Reading a nanobody interface on the PNKP phosphatase domain

A methionine, flanked on its helix by a tyrosine and a pair of isoleucines, marks the site this nanobody (VHH) faces. The target is a polynucleotide kinase PNKP phosphatase domain-containing protein, and the site extends from that helix to a neighboring loop and strand. All structures here are computed, and every gain, loss or tie is an estimate rather than a measurement.

Target sequence: MIYFVDLDFTITDPTHRLTKMPTENLDKVESWIEYNKACGGDSPIYDVIRVINALSDNGHLIYILTGRSSHAYMETIDWLISNGVCFDKIFMRGRTDSRKDYHIKLEVIKSFDKDEVVGVFEDNPEVIKVLRENGYRVFDVGNHKDKTRADIANHGHD

Starting nanobody: QVQLVQSGGGLVQAGGSLRLSCAASVRIDSRFYLGWYRQAPGKQRELVADIVNDDMTNYADSGKGRFTISRDNAKNTVYLQMNRLKPEDTAVYYCHALRWGRDPDEAWGQGTQVTVSS

In silico complex, binder last:
Amino acid sequence: MIYFVDLDFTITDPTHRLTKMPTENLDKVESWIEYNKACGGDSPIYDVIRVINALSDNGHLIYILTGRSSHAYMETIDWLISNGVCFDKIFMRGRTDSRKDYHIKLEVIKSFDKDEVVGVFEDNPEVIKVLRENGYRVFDVGNHKDKTRADIANHGHD
Amino acid sequence: QVQLVQSGGGLVQAGGSLRLSCAASVRIDSRFYLGWYRQAPGKQRELVADIVNDDMTNYADSGKGRFTISRDNAKNTVYLQMNRLKPEDTAVYYCHALRWGRDPDEAWGQGTQVTVSS
């Protein structure tokens, strides 16, 4: 059975790189490249990683599903390996795909049979809402009162 | 331990083609990031192309439309097909592998010189 797992604020803490967030052209993939490629410095969120690794140890498939663009594939995979995350596949935003996170993520999830998907670990309220509206179980790991999270939901366009 | 052995470089005239090969010591499957990088004299190593999940390819602008990354799992080999070569493509080319899962590993190939003469 498949569990999808988000990265930023789900198993990684990107706080150290928030100063690299773009201040303009938030709907352009290029604007986020520097922010995304700095992910090697992210702190791991161990409590969620331990749950993910336990699911993997019990024979479930762990598919990473992130709004980071594929410009940061190597940095992202290196971080996952270095922090002992057990995963089977990784899906990232295409280099020219400027759509909102929920569009990209829903498209990937829908490409699998619904009865193969157990659920999604996610922190982003907009993504959570859209996934639940489409009948997917969401394991919400976000702190919705944490205002220090700069609004990453402005990435991409409808 | 993953080991990568490269072949297929050499001297070619501008407009020509080369295919670089990178053979892995272990079976290549869907738990591999595989990339080709290059380093020209006096420059930093740069990504040329990579492939993830067996079929998700990305290309740097410098070779987009001219270069194709591919893999042959039966031969445990990743390829870089380079067409319409330019003198600016002259560099040492390296293959790179990151394997995840139960026995994660990382490896770089030994490097293959590509020289494009005008």
């Amino acid at each position: 059975m498949i569990y999808f797992v988000d990265l930023d604020f789900t198993i990684t803490d990107p706080t150290h790189r928030l100063t690299k967030m773009p201040t303009e052209n938030l709907d352009k993939v290029e604007s986020w490249i520097e922010y995304n490629k700095a992910c090697g410095g992210d702190s791991p969120i161990y409590d969620v990683i331990r749950v993910i690794n336990a699911l993997s140890d019990n024979g479930h498939l762990i598919y990473i599903l992130t709004g980071r663009s594929s410009h940061a594939y190597m940095e992202t995979i290196d971080w996952l390996i270095s922090n002992g995350v057990c995963f089977d596949k990784i899906f990232m935003r295409g280099r020219t795909d400027s759509r909102k996170d929920y569009h990209i993520k829903l498209e990937v999830i829908k490409s699998f049979d619904k009865d193969e998907v157990v659920g999604v670990f996610e922190d982003n309220p907009e993504v959570i809402k859209v996934l639940r509206e489409n009948g997917y179980r969401v394991f919400d790991v976000g702190n919705h009162k944490d205002k220090t999270r700069a609004d990453i939901a402005n990435h991409g366009h409808d | 331990q993953v080991q990568l052995v490269q072949s297929g470089g050499g001297l070619v005239q501008a407009g020509g083609s080369l295919r670089l090969s990178c053979a892995a010591s272990v079976r290549i499957d869907s738990r591999f990031y595989l990339g080709w990088y290059r380093q020209a004299p006096g420059k930093q190593r740069e990504l040329v192309a990579d492939i993830v999940n067996d079929d998700m390819t990305n290309y740097a602008d410098s070779g987009k439309g001219r270069f194709t990354i591919s893999r042959d799992n039966a031969k445990n080999t990743v390829y870089l097909q380079m067409n319409r070569l330019k003198p600016e493509d002259t560099a040492v080319y390296y293959c790179h592998a990151l394997r995840w899962g139960r026995d994660p590993d990382e490896a770089w190939g030994q490097g293959t010189q590509v020289t494009v003469s005008s």

Numbering runs sequentially along each chain, not by an antibody scheme. Changes are always in the binder, and each mutant is built on and compared with the parent sequence, the best design so far.

At the outset, binder Y33, V52, H96, L98 and W100 cover the helical patch of target Y73, M74, I77 and I81. Binder R31 and N53 meet target D88, K89 and I90.

1. Is N53S predicted to hold the target more firmly than the parent sequence does? No, far less firmly. In CDR2, N53 rests against target K89 and hydrogen-bonds to the backbone of target I90. The mutant has no reliable pose, perhaps because serine, though polar, is too short to make that bond.

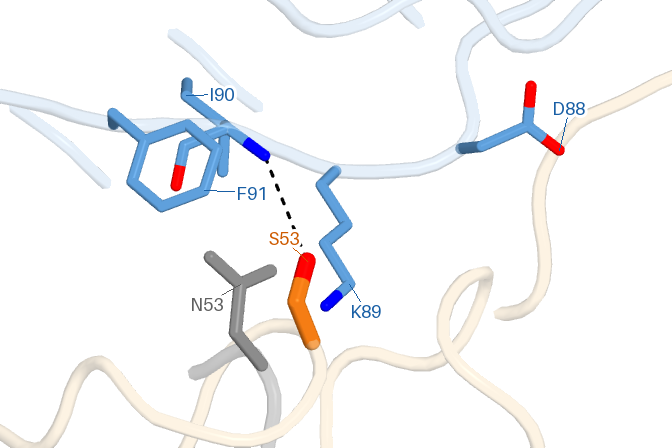
N53S near target D88, K89, I90 and F91, with the old side chain gray, the new one orange and target residues blue. In every panel, a dashed line is a polar contact in that particular model; only those that persist from model to model count as bonds in the text.

2. Does the N53G mutant lose predicted affinity? Yes, a great deal, and again no convincing complex emerges. Glycine has no side chain to offer target K89 or I90, and it may also loosen CDR2.

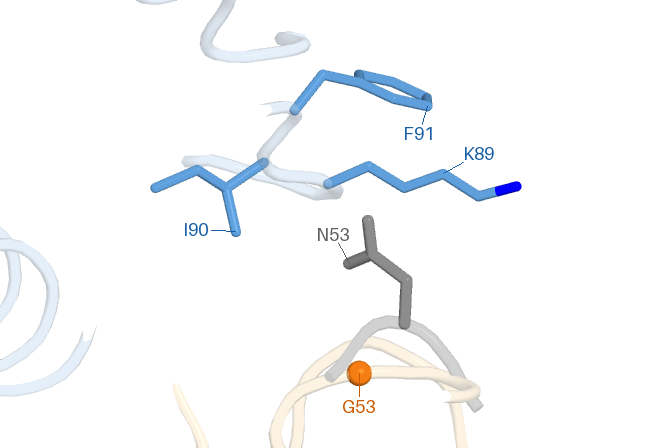
N53G beside target K89, I90 and F91.

3. Is the modelled interaction likely to be reinforced by R99L? Yes, likely reinforced. This CDR3 position only grazes target I81, as arginine or as leucine, so the contacts do not explain the gain. R99L joins the parent sequence.

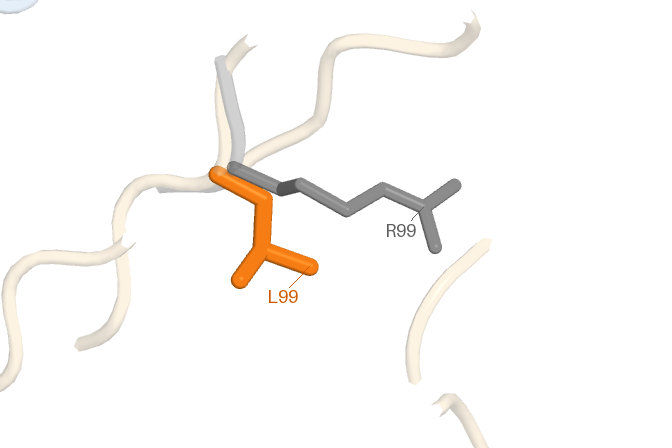
R99L, with no target residue close enough to draw.

4. Would S30G, D54Q and L98F together help or hurt predicted binding? Hurt, and badly. Binder position 30 loses its faint touch on target D88 and K89, and position 54 its salt bridge to K89. Where L98 spans target M74, I77 and I81, F98 keeps only I81. The pose shifts: binder Y33 and V52 leave target Y73, and N53 stops packing on K89. New contacts, from binder R31 to target S56 and C86 and from Y33 to I81, evidently do not compensate.

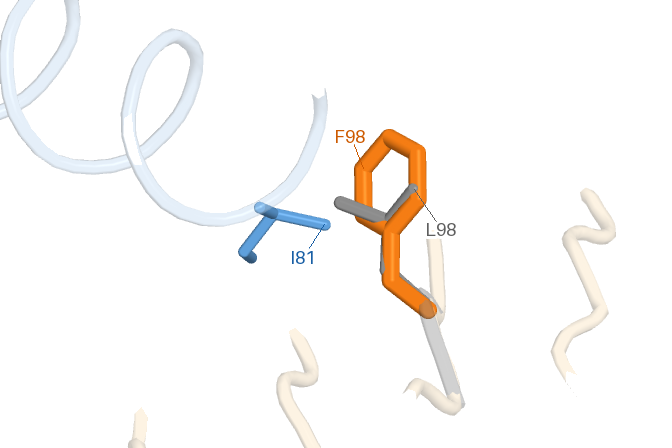
L98F near target I81, with the old binder laid onto the new pose.

5. Do N53Q, D54W and L98M make the modelled association less stable? Yes, much less, with no dependable pose. Glutamine lengthens the amide that reaches the target I90 backbone, tryptophan removes the charge paired with target K89, and methionine alters the fit on the helix. Any of these could be responsible.

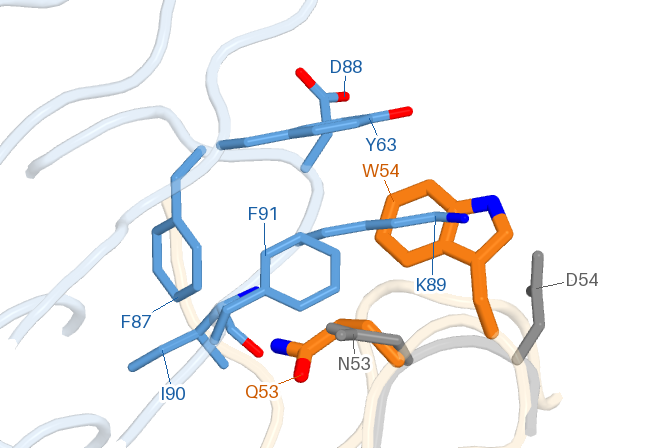
N53Q and D54W laid onto the earlier pose, near target D88, K89, I90 and F91.

6. Relative to the parent sequence, is the R31Y mutant predicted to be a tighter or a looser binder? Far looser. In CDR1, R31 lies against target D88 and forms a salt bridge with it. Neutral tyrosine cannot supply that charge pairing, which may be why this mutant finds no credible pose.

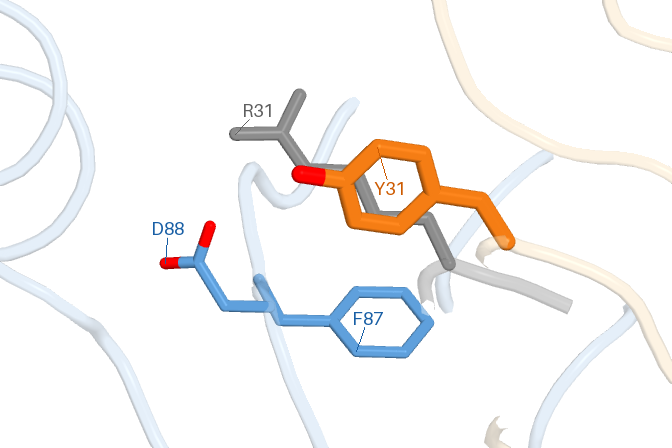
R31Y beside target F87 and D88.

7. Do N53Y, N58V and L98Y leave the target more firmly bound in the model? No, far less firmly, and the pose is uncertain. Bulky rings replace both the asparagine at the target strand and the leucine on the helix, while N58 only brushes target S70, Y73 and R95 beforehand. Losing N53 is a plausible cause, since it is costly alone.

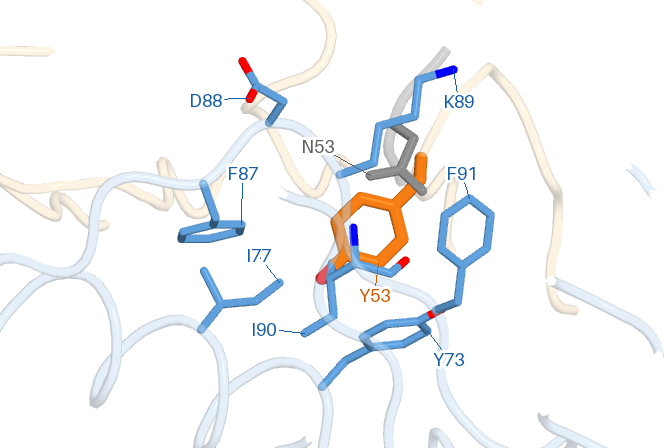
N53Y laid onto the earlier pose, near target Y73, K89, I90 and F91.

8. Does the M56Q mutant lose predicted affinity? No, it gains affinity. In CDR2, M56 packs against target F91, whereas glutamine makes no lasting contact in this model. A polar side chain may suit this edge of the interface, but the contacts alone do not account for the gain. M56Q is carried forward.

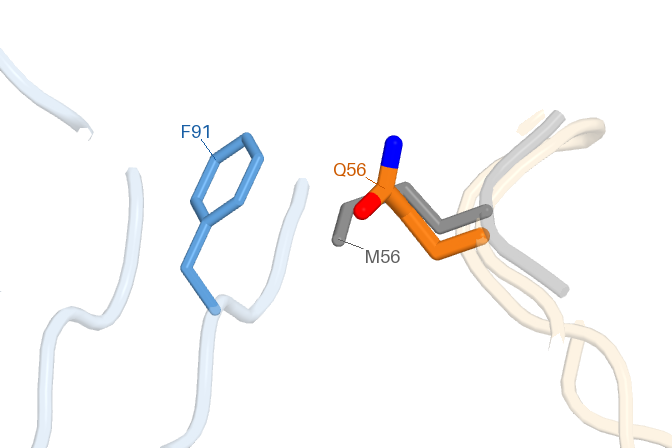
M56Q beside target F91.

9. Are Y33D, N53I and L99V likely to reinforce the computed interaction? No, they likely undermine it severely, leaving no trustworthy pose. Aspartate puts a charge where Y33 lies on target Y73 and I77, and the isoleucine side chain cannot hydrogen-bond to target I90. Position 99 has little contact to lose.

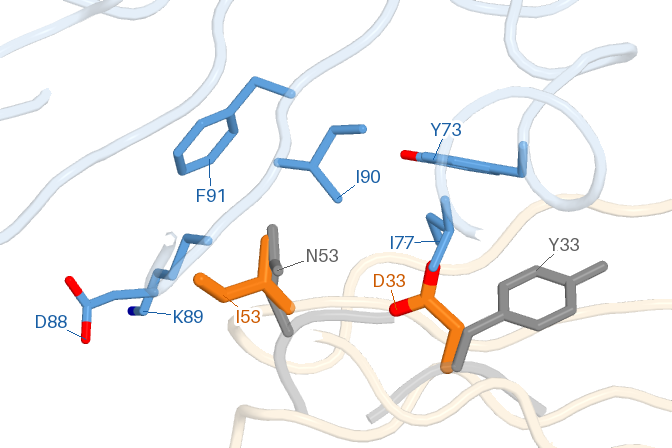
N53I and Y33D laid onto the earlier pose, near target Y73, I77, K89 and I90.

10. Would R31Y help or hurt predicted binding now that the parent sequence carries Q56? Hurt, by a wide margin. The salt bridge to target D88 disappears, and Y31 finds no stable partner. Binder Y33 picks up target M74, apparently too little in return.

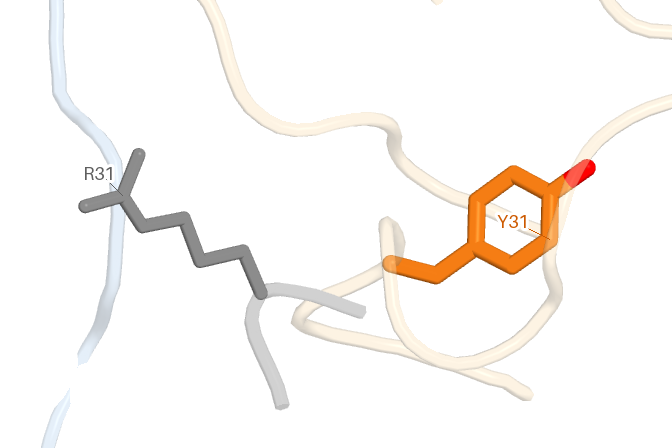
R31Y, with the old binder laid onto the new pose and no target residue close enough to draw.

11. Does R31I make the modelled association less stable? Yes, much less, and no reliable pose remains. Isoleucine offers neither a charge nor a side-chain hydrogen bond to target D88, which suggests that hydrophobic bulk cannot stand in for arginine here.

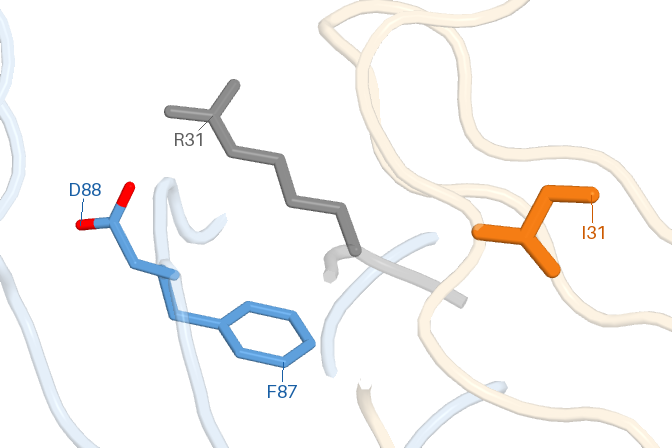
R31I laid onto the earlier pose, near target F87 and D88.

12. Is the mutant with R31Y, H96Y and L99R predicted to bind more tightly or more loosely? More tightly. This time Y31 packs against target D88 and hydrogen-bonds to it. In CDR3, Y96 takes over the histidine's contact with target M74, which gains framework Y37 as a partner and loses binder L98. The restored R99 still just grazes target I81. Aromatic rings suit methionine and may seat the binder so that Y31 reaches D88. Since R31Y alone fares poorly, its context evidently matters, but neither companion change is isolated here. All three are kept.

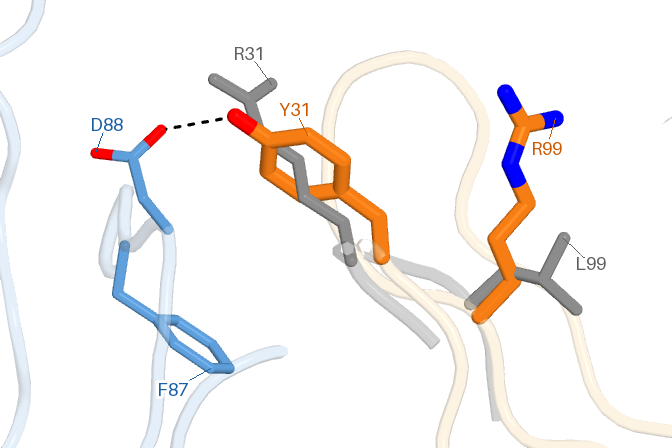
R31Y and L99R, with target F87 and D88.

13. Are Y31F, Y33I and P104L expected to give a firmer hold on the target? No, a far weaker one, without a convincing pose. Phenylalanine lacks the hydroxyl that can bond to target D88, isoleucine removes the ring on target Y73 and I77, and leucine replaces a rigid CDR3 proline resting on target I81. Their effects cannot be separated.

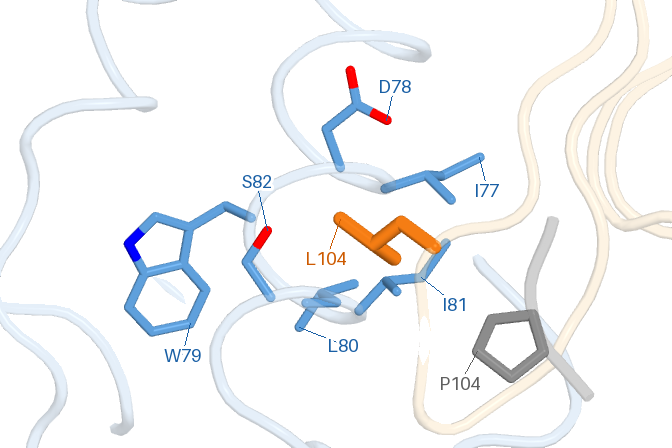
P104L laid onto the earlier pose, near target I77, D78, I81 and S82.

14. Does the Y59E mutant lose predicted affinity? No, affinity is about the same. Either side chain at this CDR2 position only skims target R95, and the new negative charge forms no salt bridge. The parent sequence keeps Y59.

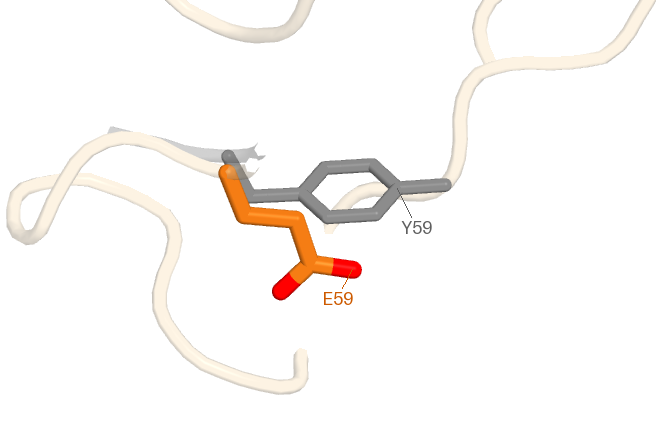
Y59E, with no target residue close enough to draw.

15. Is the modelled interaction likely to be reinforced by V52G, Y59R and L98I? No, likely undermined, and heavily. Glycine gives up most of valine's packing on target Y73, and R59 loses touch with target R95. Position 98 trades target I81 for M74 while keeping I77. Binder L47 gains contact with R95, and W100 a hydrogen bond to the target D88 backbone, but thinner coverage of the helix probably outweighs them.

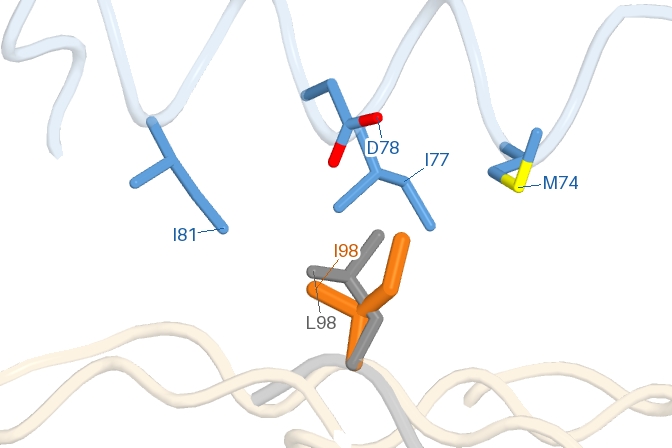
L98I beside target M74, I77, D78 and I81.

16. Would Y33H, N53Y and E106R help or hurt in the prediction? Hurt, greatly, with no dependable pose. Binder E106 in CDR3 sits near the like-charged target D78, so arginine looks attractive. Any benefit may be masked by the smaller, more polar ring facing target Y73 and I77 and the loss of the N53 bond to target I90.

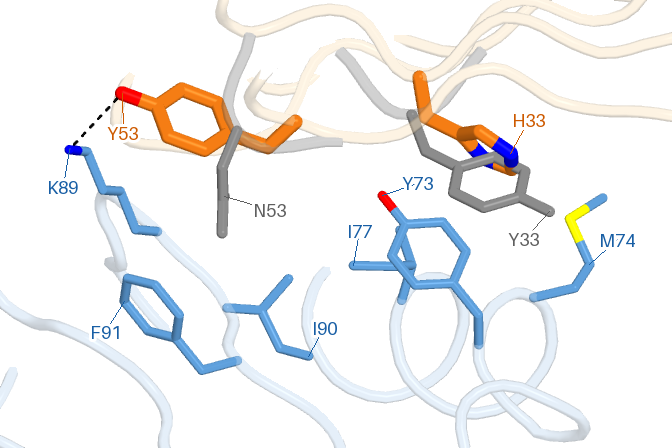
N53Y and Y33H near target Y73, I77, K89 and I90.

17. Do Y33H, V52Y and E106K make the computed association less stable? Yes, far less, and the pose is unresolved even with N53 intact. Lysine could relieve repulsion from target D78, but the other changes both alter the packing on target Y73, where a tyrosine may be too large to replace V52.

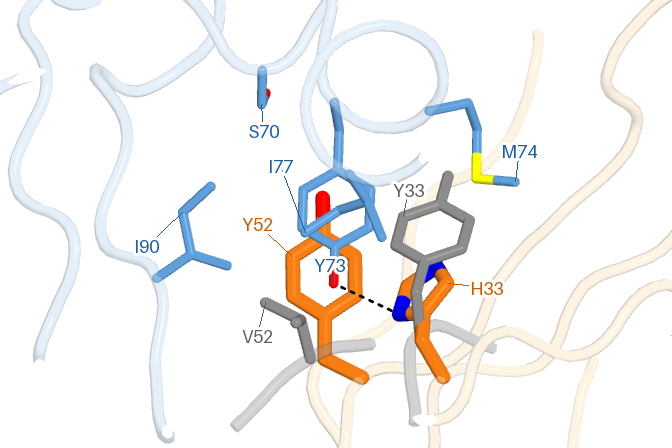
V52Y and Y33H near target S70, Y73, M74 and I77.

The best design overall is the mutant from trial 12. It differs from the start by R31Y, M56Q and H96Y, has a confidently modelled interface and is predicted to bind far better.

Final nanobody: QVQLVQSGGGLVQAGGSLRLSCAASVRIDSYFYLGWYRQAPGKQRELVADIVNDDQTNYADSGKGRFTISRDNAKNTVYLQMNRLKPEDTAVYYCYALRWGRDPDEAWGQGTQVTVSS

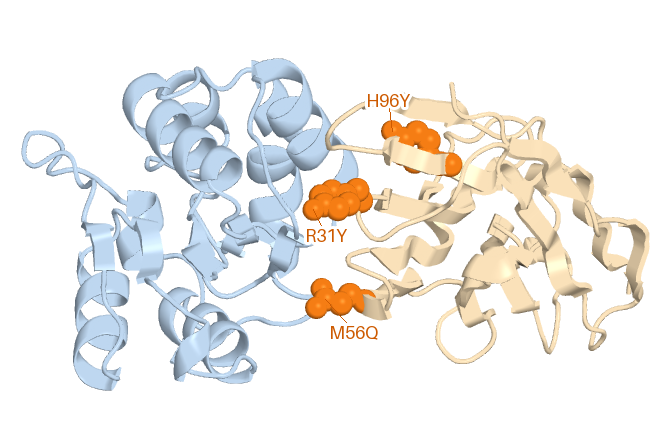
The whole final complex, with the target pale blue, the binder pale orange and side chains that differ from the start as orange spheres.

The predictions favor hydrophobic and aromatic cover for the target helix. Binder Y33 and V52 lie on target Y73, and binder Y37, Y96 and W108 surround target M74. Binder L98 and W100 span target I77 and I81, with P104 also on I81. W100, which is never varied, also packs on target F87 and bonds to its backbone.

Along the target loop and strand, the predictions favor precise polar partners. Binder position 53 prefers asparagine for the I90 backbone. Position 31 appears to need a partner for target D88: arginine, or tyrosine when accompanied by Y96 and R99. Glutamine is favored over methionine at 56, and in the final model it does rest on target F91. Position 59 tolerates glutamate.

The models argue against replacing N53 or changing R31 alone to tyrosine or isoleucine. Changes at binder 33, 52, 54 and 98 also call for caution, though they appear only in combinations, and the value of reversing the charge at E106 remains unsettled.